Side-chain substitutions in a minibinder against a bacterial diguanylate cyclase

The surface that the binder covers on this bacterial diguanylate cyclase is formed by two helical stretches and their adjoining loops. It offers small hydrophobic side chains and exposed glycines, bordered by asparagines, a histidine and several charged residues. The binder, 65 residues long, lays two helices across it. All structures and binding effects described here were predicted by computation, and none was measured.

Target sequence: MKVAFTSRGNSLDSEFDQVFGRAMYFIVYDTETNESETLENMAGVESAHGAGISAAKKIVDAKVEALVTGNCGPNAFNVLSGNGIKIYISNSKTVREALEEFKEGKLQTSNSPTKGGHWR

Starting binder sequence: HEEEEEEDEDAFIRRQLIEVIESFIKRNKERGNATPEKIRAFTRRMMRMFRQQREERRRREAAQQ

This is the structural model for those sequences.
Amino acid sequence: MKVAFTSRGNSLDSEFDQVFGRAMYFIVYDTETNESETLENMAGVESAHGAGISAAKKIVDAKVEALVTGNCGPNAFNVLSGNGIKIYISNSKTVREALEEFKEGKLQTSNSPTKGGHWR
Amino acid sequence: HEEEEEEDEDAFIRRQLIEVIESFIKRNKERGNATPEKIRAFTRRMMRMFRQQREERRRREAAQQ
Repeated sequence: MKVAFTSRGNSLDSEFDQVFGRAMYFIVYDTETNESETLENMAGVESAHGAGISAAKKIVDAKVEALVTGNCGPNAFNVLSGNGIKIYISNSKTVREALEEFKEGKLQTSNSPTKGGHWR
Repeated sequence: HEEEEEEDEDAFIRRQLIEVIESFIKRNKERGNATPEKIRAFTRRMMRMFRQQREERRRREAAQQ
């Protein structure tokens, strides 16, 4: 299966990005081949109003089955979950650490946009 | 269609959501889950999201004046 990770850089050793819509890169890892590719999200930095929707569309177009990120806003959640993409929450520091957590089954799926960060 | 003008933010977001709806329809047809009710419900949710984003942007712009 293909899994996307929010990243500040273009490799698995890059810093994991906690914020989905403004991540500069997505690292797409194929768990069957153990190969990865990098998607750029540079245009998604353009506006706070549409960043989550634009980023989510890129993930939908990449045909991944799962997304690992630090938090995911309501608009991005609705787009991703509506398209059958499972969202996992990680607080790892590197993409590789988040990937290891995912492979070990340590990450929980998010069933709502505010599951892990509900504080007012 | 034939317009070469730069899209404004609202038009860009609307176009993105239409493409998401198209992807939803394609995916659910491939999985045998494409019912008219599911398609209508998802479409209404996406268009509601668009209207909410547009309203929030308009409110922020008004507050900056």

In the starting model, the binder's first helix ran past target His49, Gly50, Ile53, Lys57 and Val79 and reached Gly82 and Asn83. Its second helix returned along target Gly82, Asn78, Asn75 and Ile53 to His49. Every substitution below was made in the binder, and each trial was compared with the current lead, initially the starting design.

Trial 1. Glu19Trp/Arg45Asn/Arg60His ranked worse. In the current lead, Glu19 formed a salt bridge with target Lys57, Arg45 lay against target Asn78, and Arg60 hydrogen-bonded to target His49. The variant could not be placed confidently on the target, so its new contacts were unknown. Three long, charged side chains were replaced together, and the loss could not be assigned to any one.

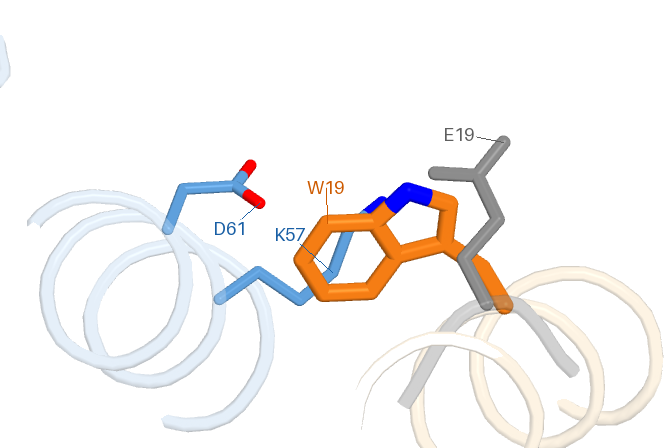
Glu19Trp beside target Lys57 and Asp61, with the old side chain gray, the new one orange and target residues blue, as in all the close-ups. Each close-up shows one of several predicted models, with close polar atoms joined by dashes; the text counts only contacts that most of the models share.

Trial 2. Predicted affinity fell with Leu17Phe/Glu19Asn/Phe24His. Leu17 had rested on target Ile53 and Phe24 on target Gly82, while Glu19 paired with target Lys57. No reliable binding arrangement emerged. A bulkier ring at 17, a lost charge at 19 or a more polar ring at 24 could each have contributed.

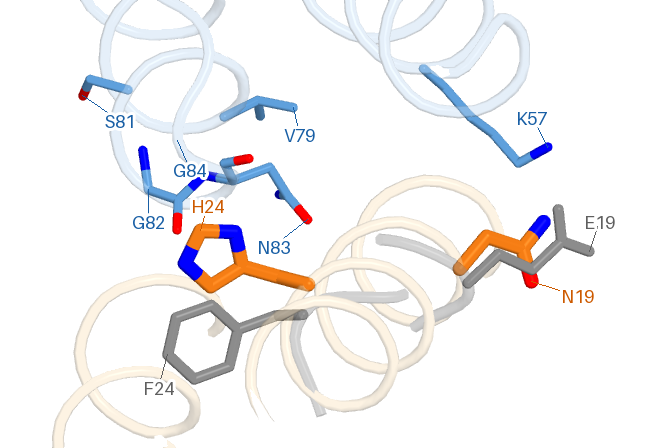
Phe24His and Glu19Asn, laid onto the earlier design's pose, near target Lys57, Gly82 and Asn83.

Trial 3. Arg57Phe was predicted to be harmless but no improvement, and was not kept. The phenylalanine lay against target His49 just as the arginine had, and binder Glu9 gained a hydrogen bond to the backbone of target Ala48. Either side chain can stack on a histidine, which suggested that this contact did not need a positive charge.

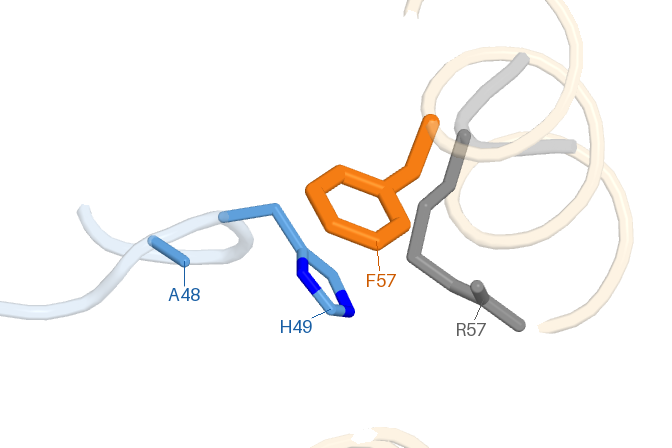
Arg57Phe with target Ala48 and His49.

Trial 4. Val20Asp was computed to be strongly unfavorable. Valine had sat against Lys57 and Val79 of the target, and with aspartate the model found no dependable pose. Although a nearby lysine might seem to invite an acid, much of its side chain is hydrocarbon. The likely problem was burying a carboxylate, stripped of water, in a nonpolar spot.

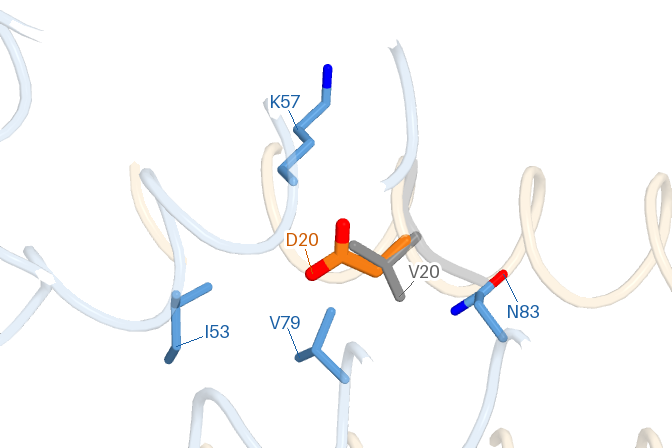
Val20Asp, laid onto the earlier design's pose, among target Ile53, Lys57, Val79 and Asn83.

Trial 5. Glu19Tyr/Phe42Asn/Arg45Gln was inferior by the score. It removed the charge facing target Lys57, the aromatic ring over target Gly82 and the arginine beside target Asn78, and the variant's placement was uncertain. A helical glycine leaves backbone exposed for a flat ring to cover, so losing Phe42 was a plausible cause, though not an isolated one.

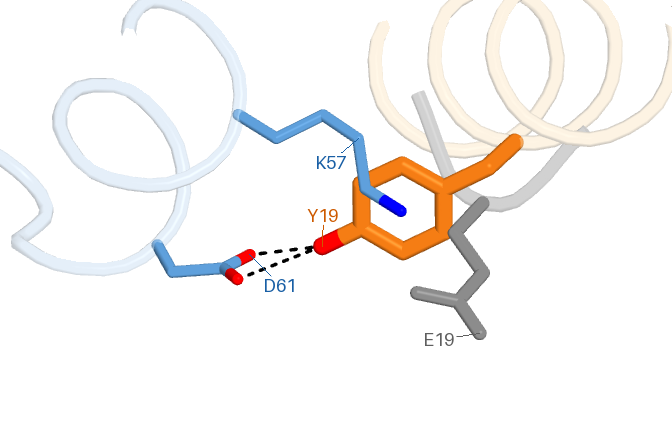
Glu19Tyr near target Lys57 and Asp61.

Trial 6. Arg14Lys/Arg45Ala/Arg48Gln left the ranking about level, and the current lead stayed. Positions 14 and 48 had no persistent target contact before or after. Alanine at 45 gave up the contact with target Asn78, while binder Met49 gained one with target Val79. Arg45 therefore looked dispensable, making it a less likely cause of the losses in trials 1 and 5.

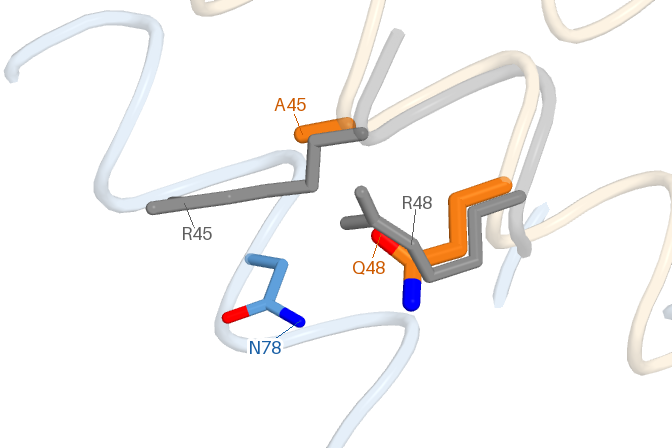
Arg45Ala and Arg48Gln with target Asn78.

Trial 7. With Ile13Leu, predicted affinity rose sharply, and the variant became the current lead. Isoleucine had lain against target Gly50, whereas leucine only grazed target Ile53. Binder Arg27 gained contact with target Ile85, while Gln16 lost its contact with target Lys57 and Glu19 lost its salt bridge to it. These contacts did not explain so large a gain. Leucine favors helices more than the beta-branched isoleucine does, and may have let the first helix settle better.

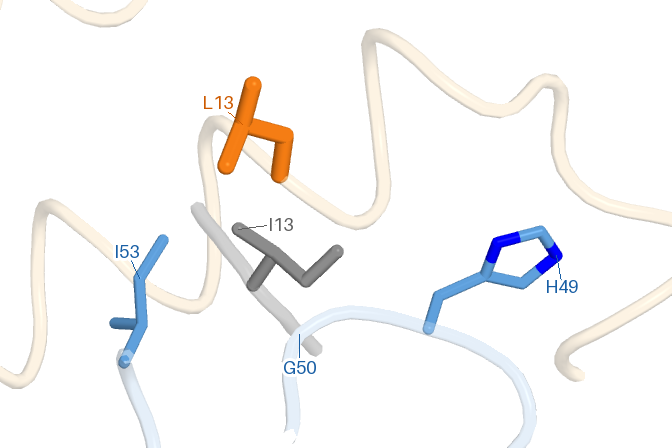
Ile13Leu near target His49, Gly50 and Ile53.

Trial 8. Gln16Trp/Val20Glu/Ser23Glu ranked far worse. In the current lead, Gln16 hydrogen-bonded to the backbone of target Gly50 and touched target Ile53, Val20 met target Lys57 and Val79, and Ser23 hydrogen-bonded to target Asp61. The variant had no trustworthy pose. An acid at 20 echoed trial 4, but the bulky tryptophan, or a glutamate facing the like-charged Asp61, could also have hurt.

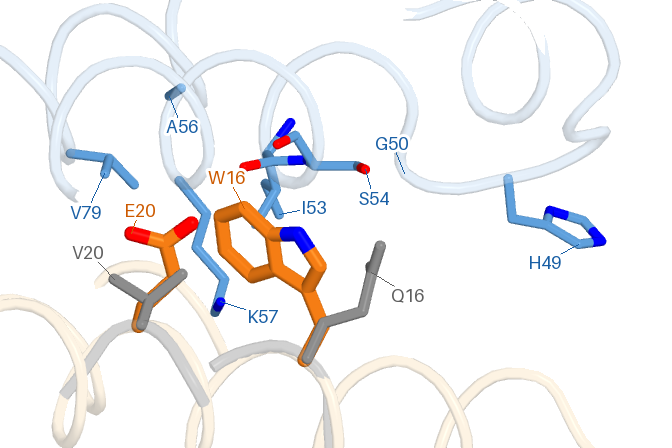
Gln16Trp and Val20Glu, laid onto the earlier design's pose, near target Gly50, Ile53, Lys57 and Val79.

Trial 9. Phe12Gln/Gln16Val/Arg27Gln was predicted to be very harmful. Position 12 lost a light touch on target His49. Valine at 16 could not hydrogen-bond to target Gly50 through its side chain and merely brushed target Ile53, Ser54 and Lys57. Arg27 had contacted target Val60, Asn83 and Ile85 and hydrogen-bonded to the backbones of Val64 and Asn83; glutamine instead bonded to the target's Val60 backbone and leaned on its Lys63. Losing the original backbone bonds at both 16 and 27 probably mattered.

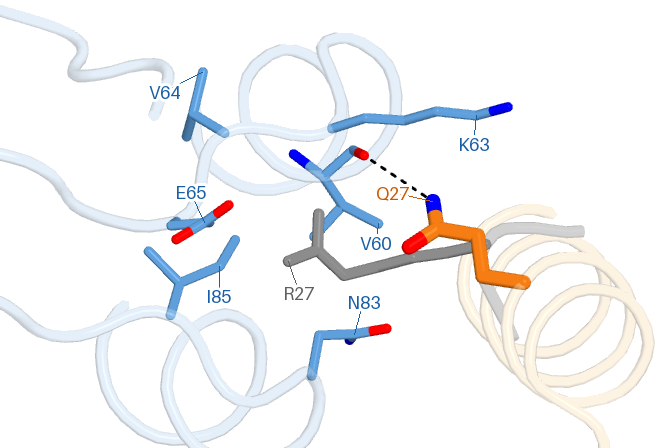
Arg27Gln with target Val60, Lys63, Val64, Asn83 and Ile85.

Trial 10. Predicted affinity dropped steeply with Glu19Pro/Asn28Tyr/Gln53Ile. Glu19 had touched target Lys57, Asn28 had skimmed target Asn83, and binder Gln53 had hydrogen-bonded to target Asn75. No credible complex was obtained. Proline lacks the amide hydrogen needed within a helix and may have kinked the first one, so the result said little about the other two substitutions.

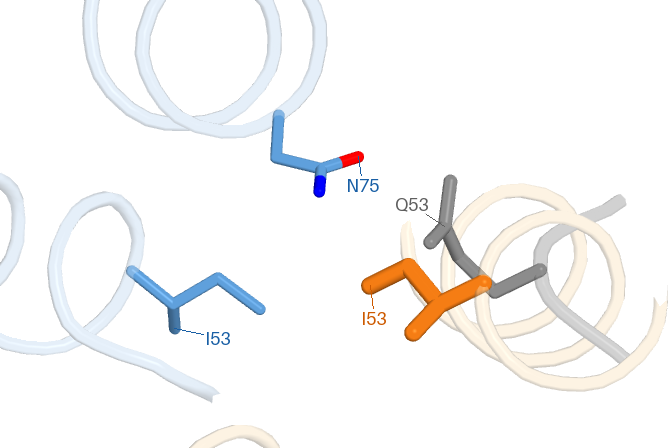
Binder Gln53Ile beside target Ile53 and Asn75.

Trial 11. Glu9Asp/Gln16Tyr/Glu30Gln was computed to be unfavorable. Asp9 hydrogen-bonded to target His49, where glutamate had simply rested. Tyr16 spread over target Gly50, Ile53 and Ser54 without the glutamine's backbone hydrogen bond, and binder Leu17 lost contact with Ile53. Neutral Gln30 gave up a salt bridge with target Lys63 and scarcely reached it. The new contacts apparently did not repay those lost.

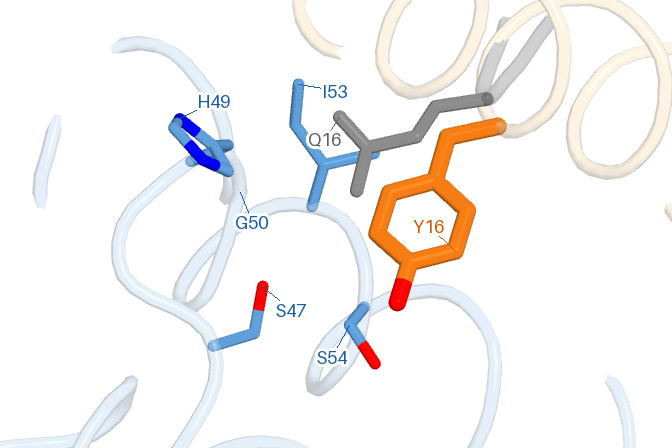
Gln16Tyr with target His49, Gly50, Ile53 and Ser54.

Trial 12. Glu19Arg/Phe42Ala/Gln53Tyr was far inferior by the score. The substitutions put a positive charge where glutamate had met target Lys57, removed the ring covering target Gly82, and replaced the amide bonded to target Asn75 with a large aromatic group. With no convincing pose to inspect, repulsion, lost packing and crowding all remained possible.

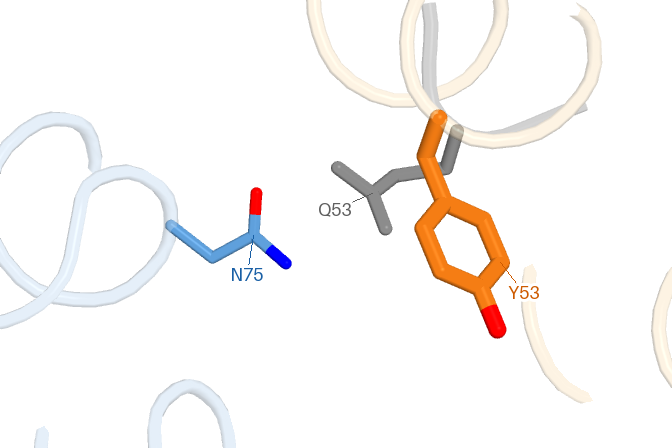
Gln53Tyr, laid onto the earlier design's pose, beside target Asn75.

Trial 13. Lys29Arg/Gln52Asn/Gln53Met ranked better, and all three substitutions were carried forward. Positions 29 and 52 made no lasting target contact in either form. Binder Met53 gave up the hydrogen bond to target Asn75 but still lay against it, and also reached target His49 and Ile53. This wider packing was the likeliest source of the gain, though it was not tested alone. Flexible, unbranched methionine may fit here more easily than the isoleucine or tyrosine of trials 10 and 12.

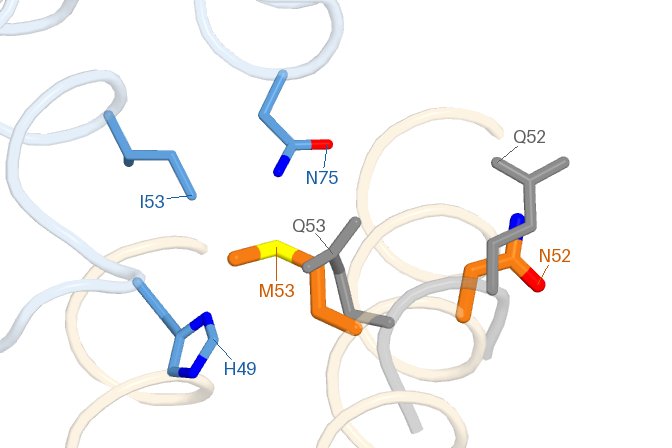
Gln53Met and Gln52Asn with target His49, Ile53 and Asn75.

Trial 14. Leu13Trp/Phe42Trp/Met49Gln was computed to be highly unfavorable. Leu13 had been just within reach of target Ile53, Phe42 had covered target Gly82, and Met49 had nestled among target Ile53, Asn75 and Asn78. The variant's position on the target was unresolved. Two enlarged side chains and a polar amide in place of a central methionine offered several ways to spoil the fit.

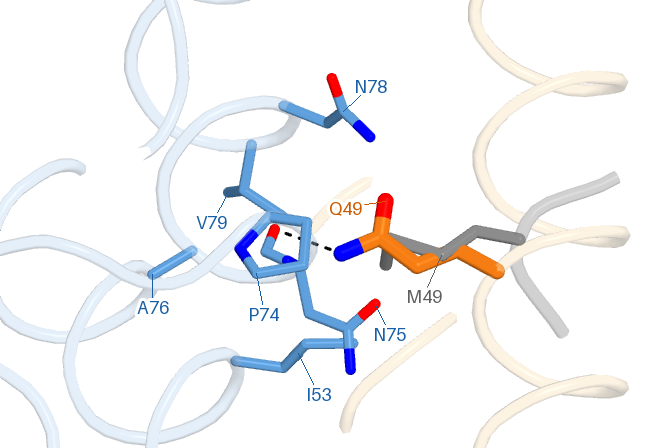
Met49Gln among target Ile53, Asn75, Asn78 and Val79.

Trial 15. A large fall in predicted affinity followed Glu30Asp/Arg31His/Phe42Trp. Asp30 kept the salt bridge with target Lys63, but His31 lost the arginine's bridge to target Glu65. Trp42 covered target Val79 as well as Gly82, and binder Arg27, Met49 and Arg57 each gained a contact. However, binder Leu17, Val20 and Phe24 came away from target Ile53, Lys57 and Asn83, respectively. The larger ring may have displaced the first helix, although the lost bridge could also have contributed.

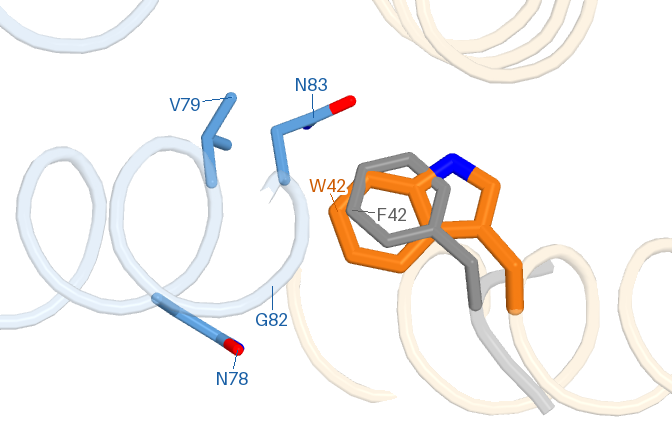
Phe42Trp with target Asn78, Val79, Gly82 and Asn83.

Trial 16. Glu7Arg/Lys26Glu/Glu30Asp was predicted to be helpful and became the current lead. Neither loop position 7 nor helix position 26 held a steady target contact before or after, and Asp30 preserved the salt bridge with target Lys63. The contacts thus left the gain unexplained, though a more favorable charge distribution was possible. The result also made Glu30Asp an unlikely cause of the loss in trial 15.

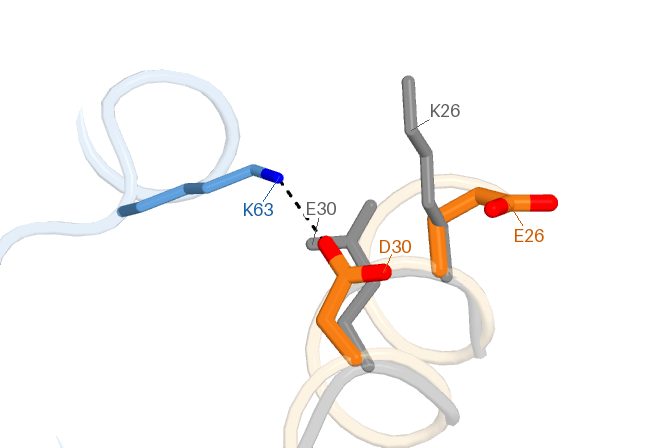
Glu30Asp and Lys26Glu with target Lys63.

Trial 17. Gln16Arg ranked much worse. Glutamine had hydrogen-bonded to the backbone of target Gly50, and the arginine variant could not be positioned with confidence. Arginine can also donate hydrogen bonds, but is longer and would bring a positive charge near target Lys57. Together with the tryptophan, valine and tyrosine variants, this single substitution suggested that the site needed glutamine's particular reach and neutral amide.

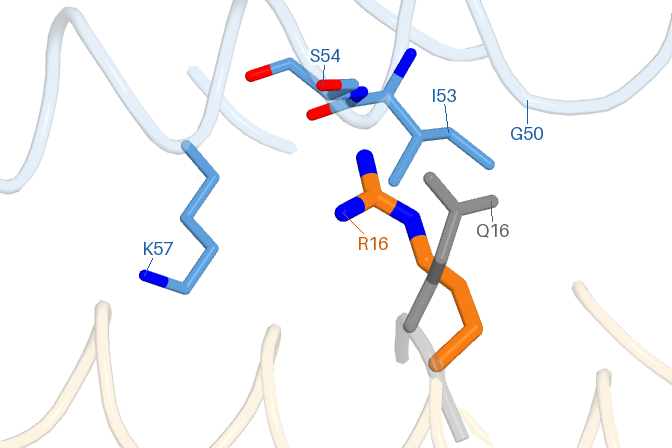
Gln16Arg, laid onto the earlier design's pose, near target Gly50, Ile53, Ser54 and Lys57.

Trial 18. Glu9Ala/Asn28Gln/Arg51Glu made no appreciable difference to predicted affinity and was not adopted. Ala9 lost the contact with target His49, Gln28 lost a faint one with target Asn83, and position 51 had no stable target contact either way. These peripheral contacts seemed to contribute little.

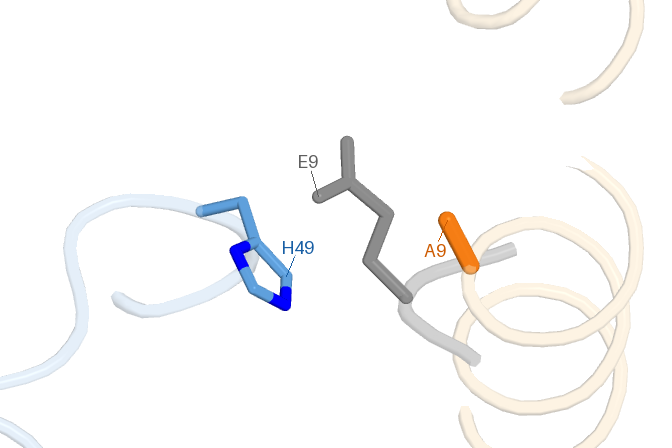
Glu9Ala beside target His49.

The best design overall came from trial 16 and carried Glu7Arg/Ile13Leu/Lys26Glu/Lys29Arg/Glu30Asp/Gln52Asn/Gln53Met. It ranked far better than the start, and its interface was predicted with confidence.

Final binder sequence: HEEEEERDEDAFLRRQLIEVIESFIERNRDRGNATPEKIRAFTRRMMRMFRNMREERRRREAAQQ

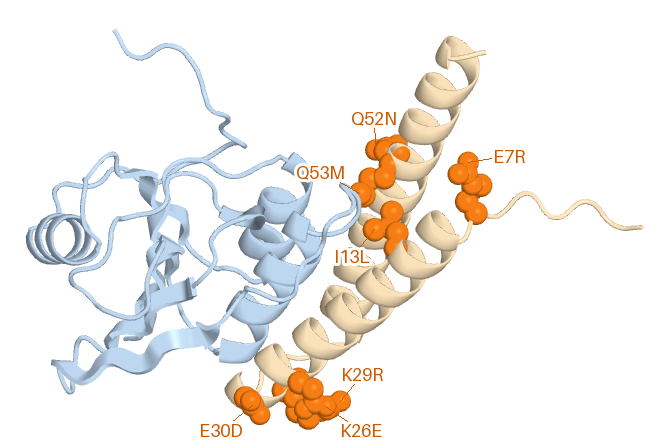
The whole final complex, with the target pale blue, the binder pale orange and the side chains that differ from the start as orange spheres.

The predictions favored a closely fitted, nonpolar center over target Ile53 and Val79, supplied by binder Leu17, Val20, Met46, Met49 and Met53, with the methionines also covering target Asn75 and Asn78. Beside it, Phe42 lay on target Gly82 and Phe24 on Asn83. The clearest evidence, from single substitutions, favored leucine over isoleucine at 13, valine over aspartate at 20, and glutamine over arginine at 16, where it bonded to the target's Gly50 backbone.

Around that center, the favored design used Arg27 to reach the backbones of target Val64 and Asn83, Ser23 to bond with target Asp61, and an acid at 30 to pair with target Lys63. Support for these was less direct, since they were changed only in combinations. Binder positions 9, 45 and 57 appeared tolerant, and the salt bridge from Glu19 was not essential, although every variant replacing that residue ranked lower.

Above all, the predictions argued against an acid at 20 and against replacing Gln16. More tentatively, they disfavored proline within the first helix, a polar residue at 49, and either shrinking or enlarging Phe42.